# Fitting a minibinder to an XRE-family regulator

A tyrosine projects from a long helix of the target, an XRE-family transcriptional regulator from Lactobacillales. Its ring lies in a strip of leucine and isoleucine side chains bordered by polar and charged residues. An 84-residue minibinder meets this strip mainly with its first and third helices.

Target sequence: MSMGSILKSHRRRHGISQLQLADKLHISRQSISSWENDRAYPSLDNLIALSELYRISIDDLLKDNEELRDKIFRNQNRIKQYQKQLKHLDHELENGRLQEIT

Starting binder sequence: SSAEEQKDLLKLAKRVHRRLINYFNKSKASKKIKKIMKFLLSEISSFISEMESILKSIDNPEDPFLDIMESAISAMIALKKLLQ

Every structure and outcome here is a computed prediction, untested by experiment. Each variant is made by mutating the best design so far and is compared with it.

## Helix 1 beside the target's Q83

Does L9S improve predicted binding to the target? No, it makes it far worse. The binder's L9, in helix 1, rests against target Q83, and with serine there the binder has no reliable placement. Serine is short and polar, so the likely cost is the nonpolar surface that leucine buries.

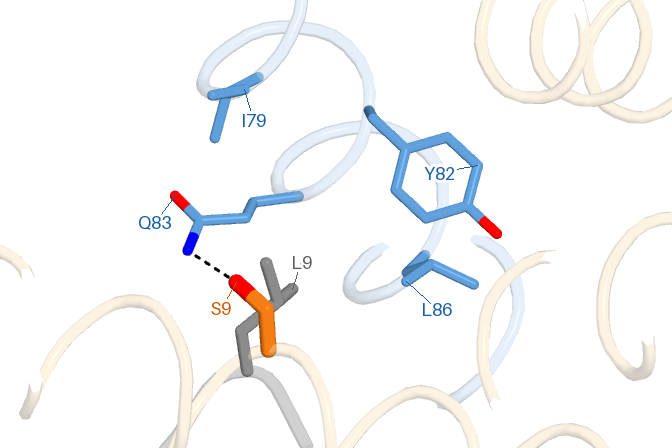
L9S is shown with the old side chain in gray, the new one in orange, and target I79, Y82, Q83 and L86 in blue. These views use one predicted model apiece and draw its polar contacts as dashes; a bond that most other predictions lack is treated as absent in the text.

Does L9A hurt predicted binding? Yes, severely, and the complex again cannot be modelled with confidence. Alanine is nonpolar and favors helices, so serine's polarity is unlikely to be the whole problem. The position seems to need enough bulk to reach target Q83.

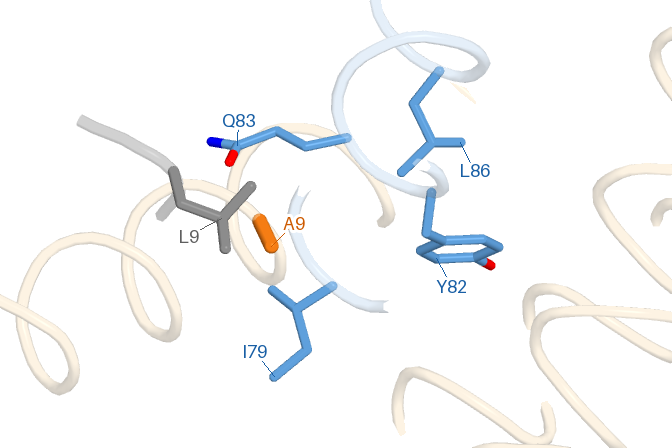
L9A is shown with target I79, Y82, Q83 and L86.

## Along the target's long helix

Is Q84W expected to weaken or strengthen the binder's grip? Neither, it is essentially unchanged. The binder's terminal Q84 has no lasting partner, whereas tryptophan lies against target E92, R97 and L98, and binder N60 also picks up target Y41. Added contacts need not bring a gain, perhaps because a mobile chain end is costly to pin down.

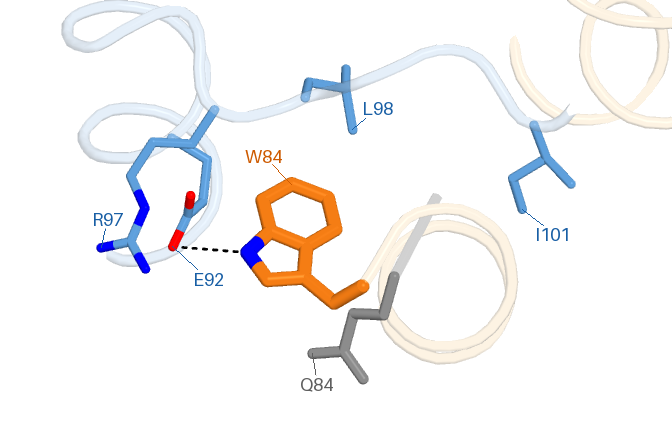
Q84W appears beside target E92, R97, L98 and I101.

What is the net predicted effect of R19A/I73T? A loss in binding. Binder R19 forms salt bridges with target D90 and E94 and leans on L93, while binder I73, in helix 3, meets target Q81, Y82 and Q85. The variant has no dependable pose. Alanine removes a charge and threonine offers less nonpolar surface, so either could be responsible.

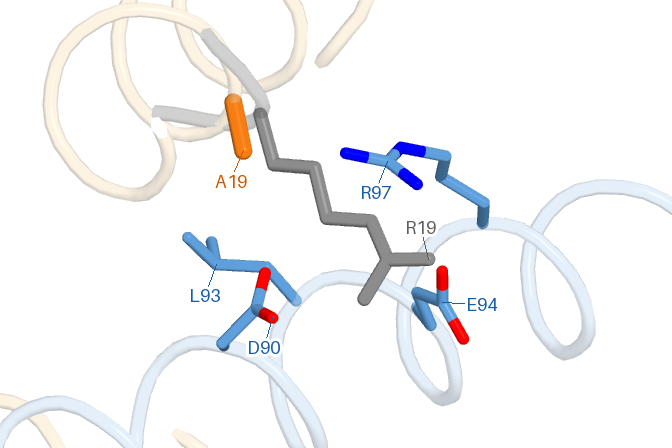
R19A is shown with target D90, L93, E94 and R97.

Does the L9V/L66M variant enhance modelled binding? No, it reduces it. Valine still touches target Q83, and methionine in helix 3 extends leucine's contact with target N75 to R78 and I79. Binder S2 also gains a backbone hydrogen bond to target D45. These contacts do not explain the loss, though a cost from the shorter valine would fit the serine and alanine results.

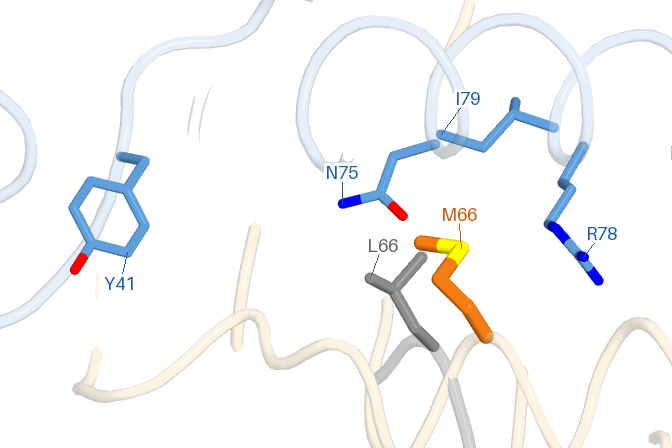
L66M sits among target Y41, N75, R78 and I79.

Would the M69F variant be expected to bind less well than the best design so far? No, about as well. Binder M69 lies against target I79 and Y82, and phenylalanine keeps both while adding R78. This helix 3 position appears to accept either large nonpolar side chain.

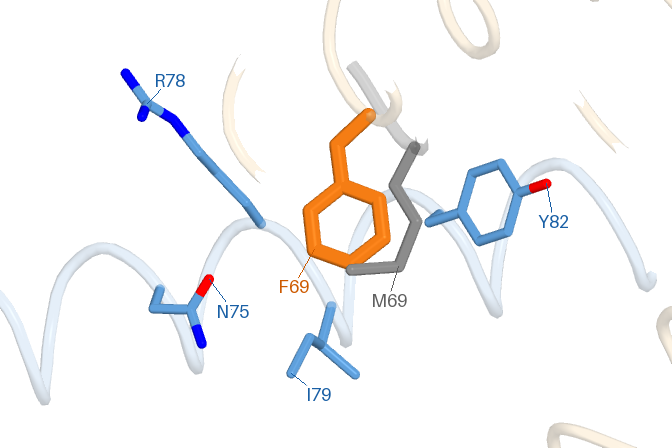
M69F is shown with target N75, R78, I79 and Y82.

## The charged borders

Does E70D improve predicted binding? No, it is roughly neutral. Aspartate preserves the salt bridge from helix 3 to target R78 and also nestles against that arginine, suggesting that either acid is long enough. The starting sequence remains the best design so far.

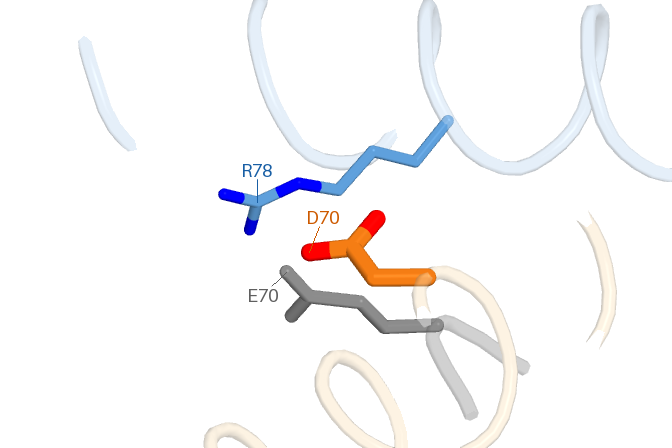
E70D appears beside target R78.

Does R15Q/L40I hurt predicted binding? No, it helps, and both mutations are carried forward. Binder R15 forms a salt bridge with target D90, which glutamine only grazes. In helix 2, binder L40 brushes target L89, while isoleucine has no consistent partner.

The binder also shifts: its E5 and L9 gain target I79, and its A13 gains target L86. In exchange, binder L12, R19 and F47 give up target D90, E94 and Y82, respectively. Better seating of helix 1 on the nonpolar strip may outweigh the lost salt bridges, but neither mutation can be credited alone.

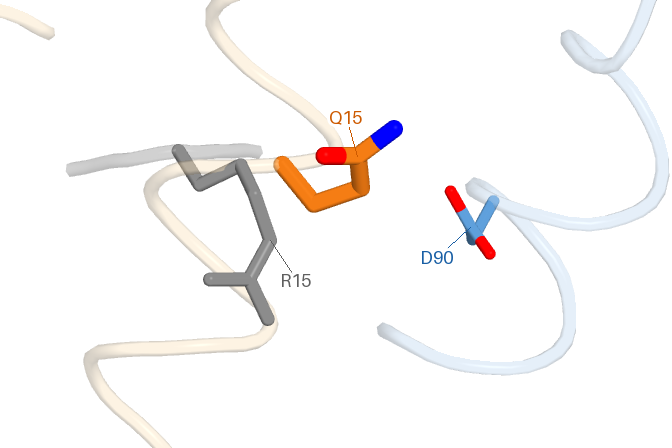
R15Q appears beside target D90.

## Helix 3 and the loop before it

Is D59Q/L66I expected to weaken or strengthen the grip? It weakens it greatly. In the best design so far, binder loop residue D59 hydrogen-bonds to target S28 and S31, whereas glutamine only skims target R39 and A40. Binder L66 touches target N75, R78, I79 and Y82, but isoleucine keeps just N75 and R78. The binder moves, and helix 1 loses packing against target I79 and D90. Either the lost loop bonds or isoleucine's different branching could be the cause.

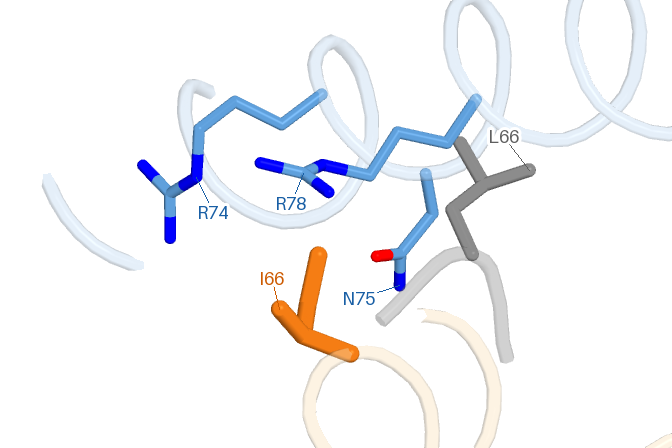
L66I is shown with target R74, N75 and R78, with the old binder laid onto the new pose.

What is the net effect of D63W/I73Q on computed binding? A large loss. Binder D63 makes a salt bridge with target K71 and a hydrogen bond to N75, while binder I73 now covers target Y82, Q85 and L86. No trustworthy pose emerges for the variant. Tryptophan removes the charge and glutamine brings a polar group to a largely nonpolar patch, so both are plausible liabilities.

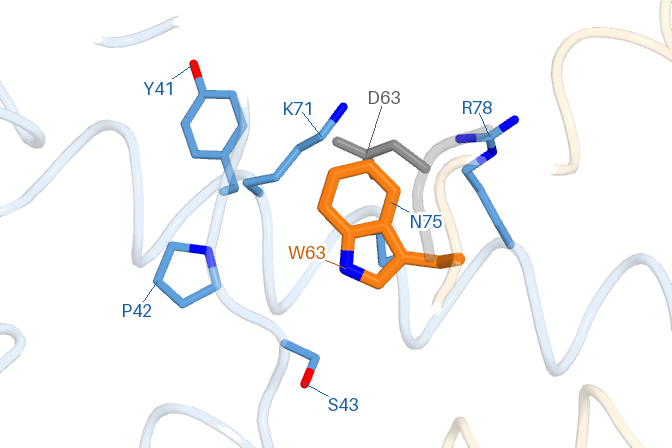
D63W is laid onto the earlier design's pose, near target Y41, S43, K71, N75 and R78.

## The chain ends and the central tyrosine

Does the E5Q variant enhance predicted binding? Yes, and it becomes the best design so far. Glutamine keeps glutamate's contact with target I79 and adds a hydrogen bond from helix 1 to target Q76. Binder E62 also gains target S43, and binder M76 gains target L86. An amide can donate hydrogen bonds as well as accept them, which may explain the gain. Losing the charge may also help, since binder E5 lies near the acidic target D45 in the starting pose.

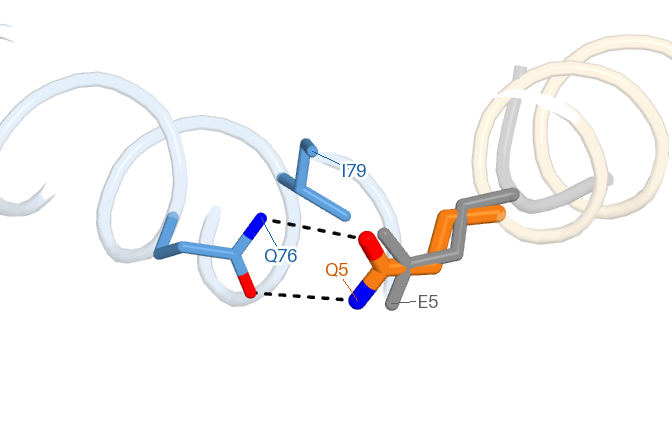
E5Q is shown with target Q76 and I79.

Would the A3L/I73Y variant be expected to bind less well than the best design so far? Yes, far less well. Binder A3 makes a backbone hydrogen bond to target D45, and binder I73 fits against target Y82, Q85 and L86. With both enlarged, the binder's placement is uncertain. Crowding at either site is a reasonable guess.

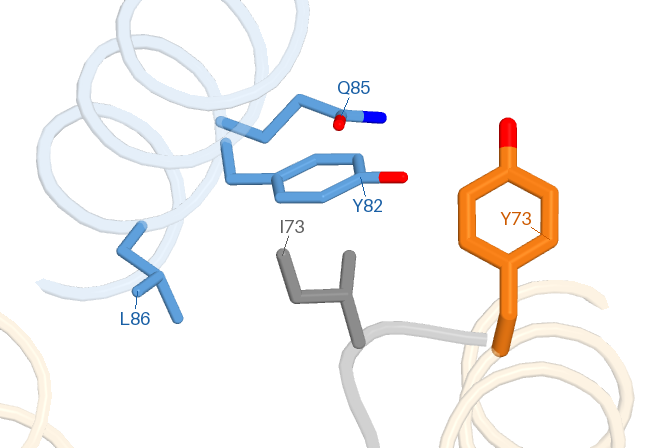
I73Y is laid onto the earlier design's pose, beside target Y82, Q85 and L86.

Does L83K improve modelled binding? No, it makes it much worse. Binder L83, at the end of helix 3, rests on target L98, and the lysine variant yields no convincing complex. A charged side chain is probably a poor substitute in this leucine pairing.

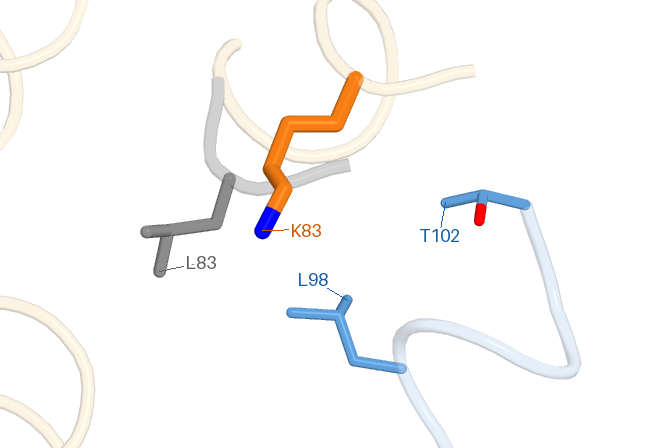
L83K is laid onto the earlier design's pose, beside target L98 and T102.

Does S1V/L83A hurt predicted binding? Yes, it does. Binder S1 hardly reaches target D45, whereas valine settles against target N75, Q76 and I79. Alanine at the other end loses target L98. Binder L9 gains target L86, but binder S2 loses its hydrogen bond to target D45 and binder Y23 its packing on target L93. A need for leucine at position 83 would fit L83K too, although valine may share the blame.

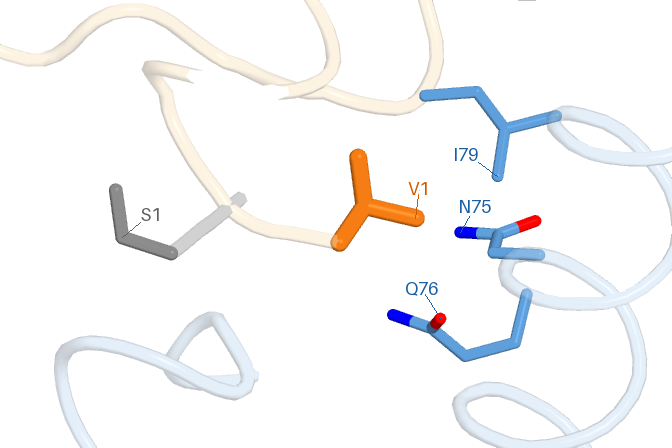
S1V is shown with target N75, Q76 and I79, with the old binder laid onto the new pose.

## Nonpolar contacts of the loop and helices

Is I58M expected to weaken or strengthen the grip? It weakens it. Binder loop residue I58 lies against target H26 and I27, while methionine meets I27 and S28 instead. Binder M76 also loses target L86. The branched isoleucine may hold the loop more firmly than a flexible chain can.

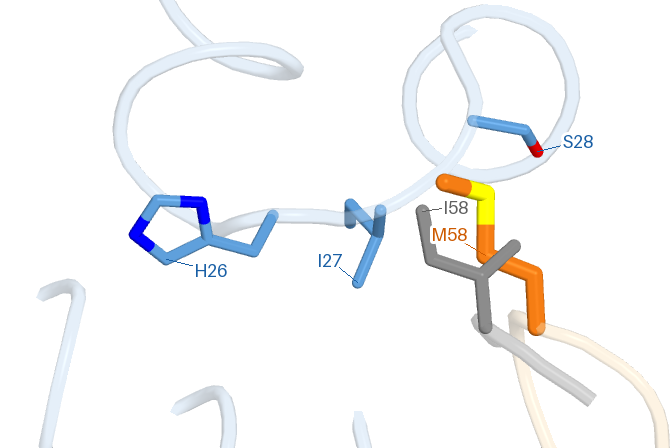
I58M appears beside target H26, I27 and S28.

What is the net predicted effect of M76L? A large loss in binding. Methionine in helix 3 presses against target L86 and L89, which leucine scarcely reaches. Binder K80 gains a hydrogen bond to the backbone of target Q99, but binder A3, I58 and D59 lose interactions with target D45, H26 and the S28 backbone, respectively. Both side chains are nonpolar, so methionine's length and flexibility probably make the difference.

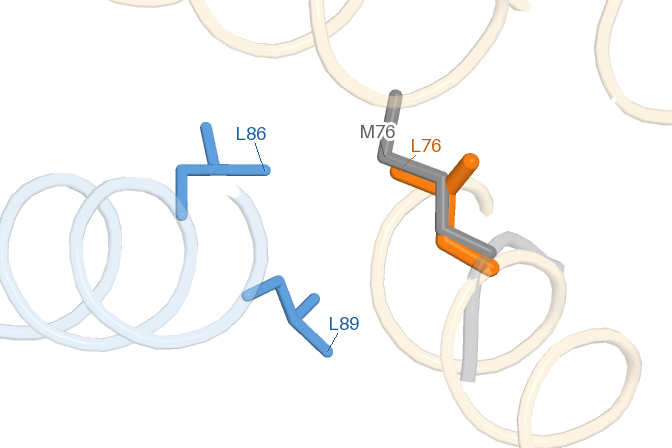
M76L is shown with target L86 and L89.

Does the L12F variant enhance computed binding? No, it reduces it sharply. Binder L12, in helix 1, sits against target L86 and K87, and phenylalanine leaves the pose unresolved. The rigid ring tolerated at binder position 69 may be too bulky here.

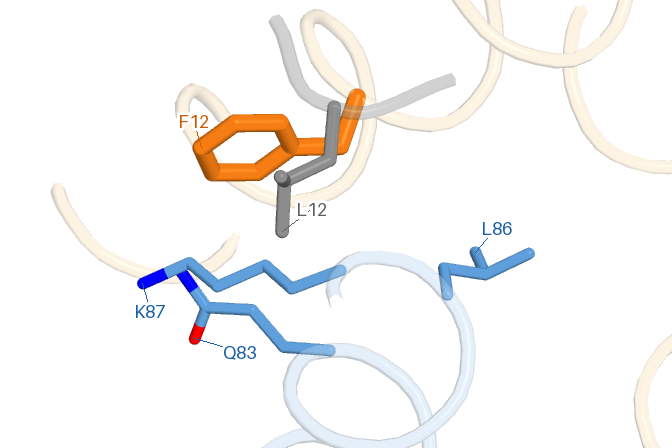
L12F is shown with target Q83, L86 and K87.

## Polar contacts where the helices begin

Would the D63E/L66K variant be expected to bind less well than the best design so far? Yes, much less well. Binder D63 pairs with target K71 and N75, and binder L66 spans target N75, R78, I79 and Y82. The variant cannot be placed reliably. Glutamate keeps the charge but lengthens the side chain, while lysine brings a positive charge toward target R78. Repulsion is plausible, but the mutations' effects cannot be separated.

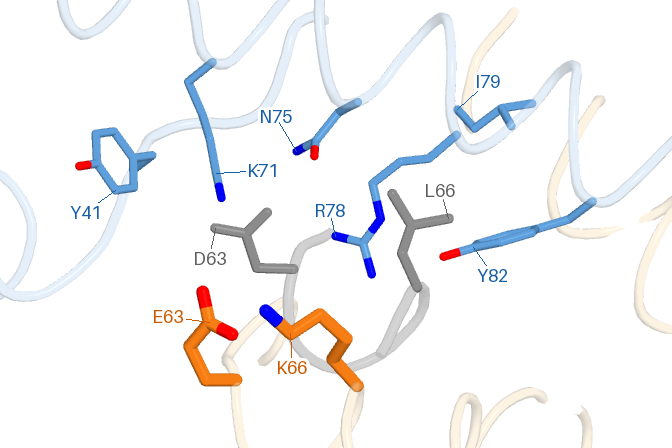
D63E/L66K is laid onto the earlier design's pose, among target Y41, K71, N75, R78, I79 and Y82.

Does S2L improve predicted binding? No, it makes it far worse. Binder S2 makes a backbone hydrogen bond to target D45, and no credible pose remains with leucine. A backbone contact alone does not explain this. Serine may stabilize the start of helix 1, or leucine may crowd the approach to the target.

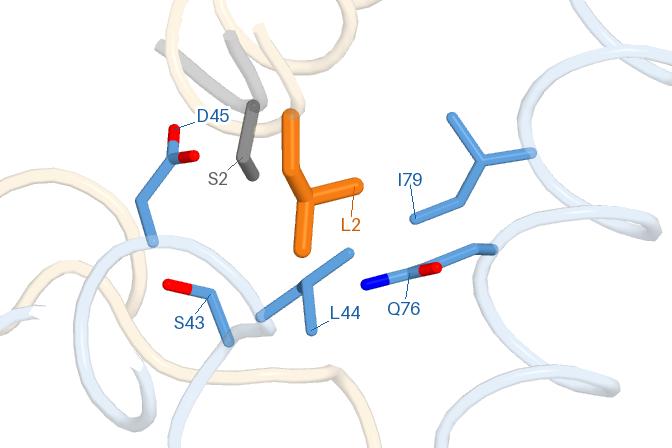
S2L is shown with target S43, L44, D45, Q76 and I79.

## The whole interface

The best design overall carries E5Q/R15Q/L40I. It has a confidently modelled interface and is predicted to bind far better than the starting design.

Final binder sequence: SSAEQQKDLLKLAKQVHRRLINYFNKSKASKKIKKIMKFILSEISSFISEMESILKSIDNPEDPFLDIMESAISAMIALKKLLQ

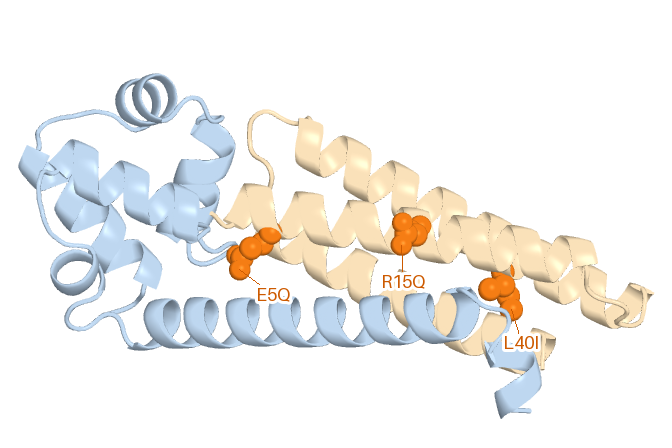
The final complex shows the target in pale blue and the binder in pale orange, with side chains that differ from the start as orange spheres.

The predictions favor closely fitted nonpolar side chains along the target's strip from I79 to L98. On the binder, that means leucine at 9, 12 and 83 and methionine at 76, with either methionine or phenylalanine at 69. Binder L66 and I73 also look worth keeping, though they change only alongside other mutations. Binder V16, L20 and Y23 extend the packing but are untested.

Around this core, the models favor a neutral amide at binder position 5 for target Q76, the Q15/I40 pair, and a small serine at 2 beside target D45. In the binder's loop, I58 suits target H26 and I27, and D59 bonds to target S28 and S31. Binder R19, D63 and an acid at 70 complement the charges of target D90, K71 and R78, respectively.

The predictions argue against shrinking the core side chains, making them polar or charged, or adding bulk at binder positions 2 and 12. Even an exchange between similar nonpolar residues can be costly, and extra contacts alone do not ensure better predicted binding.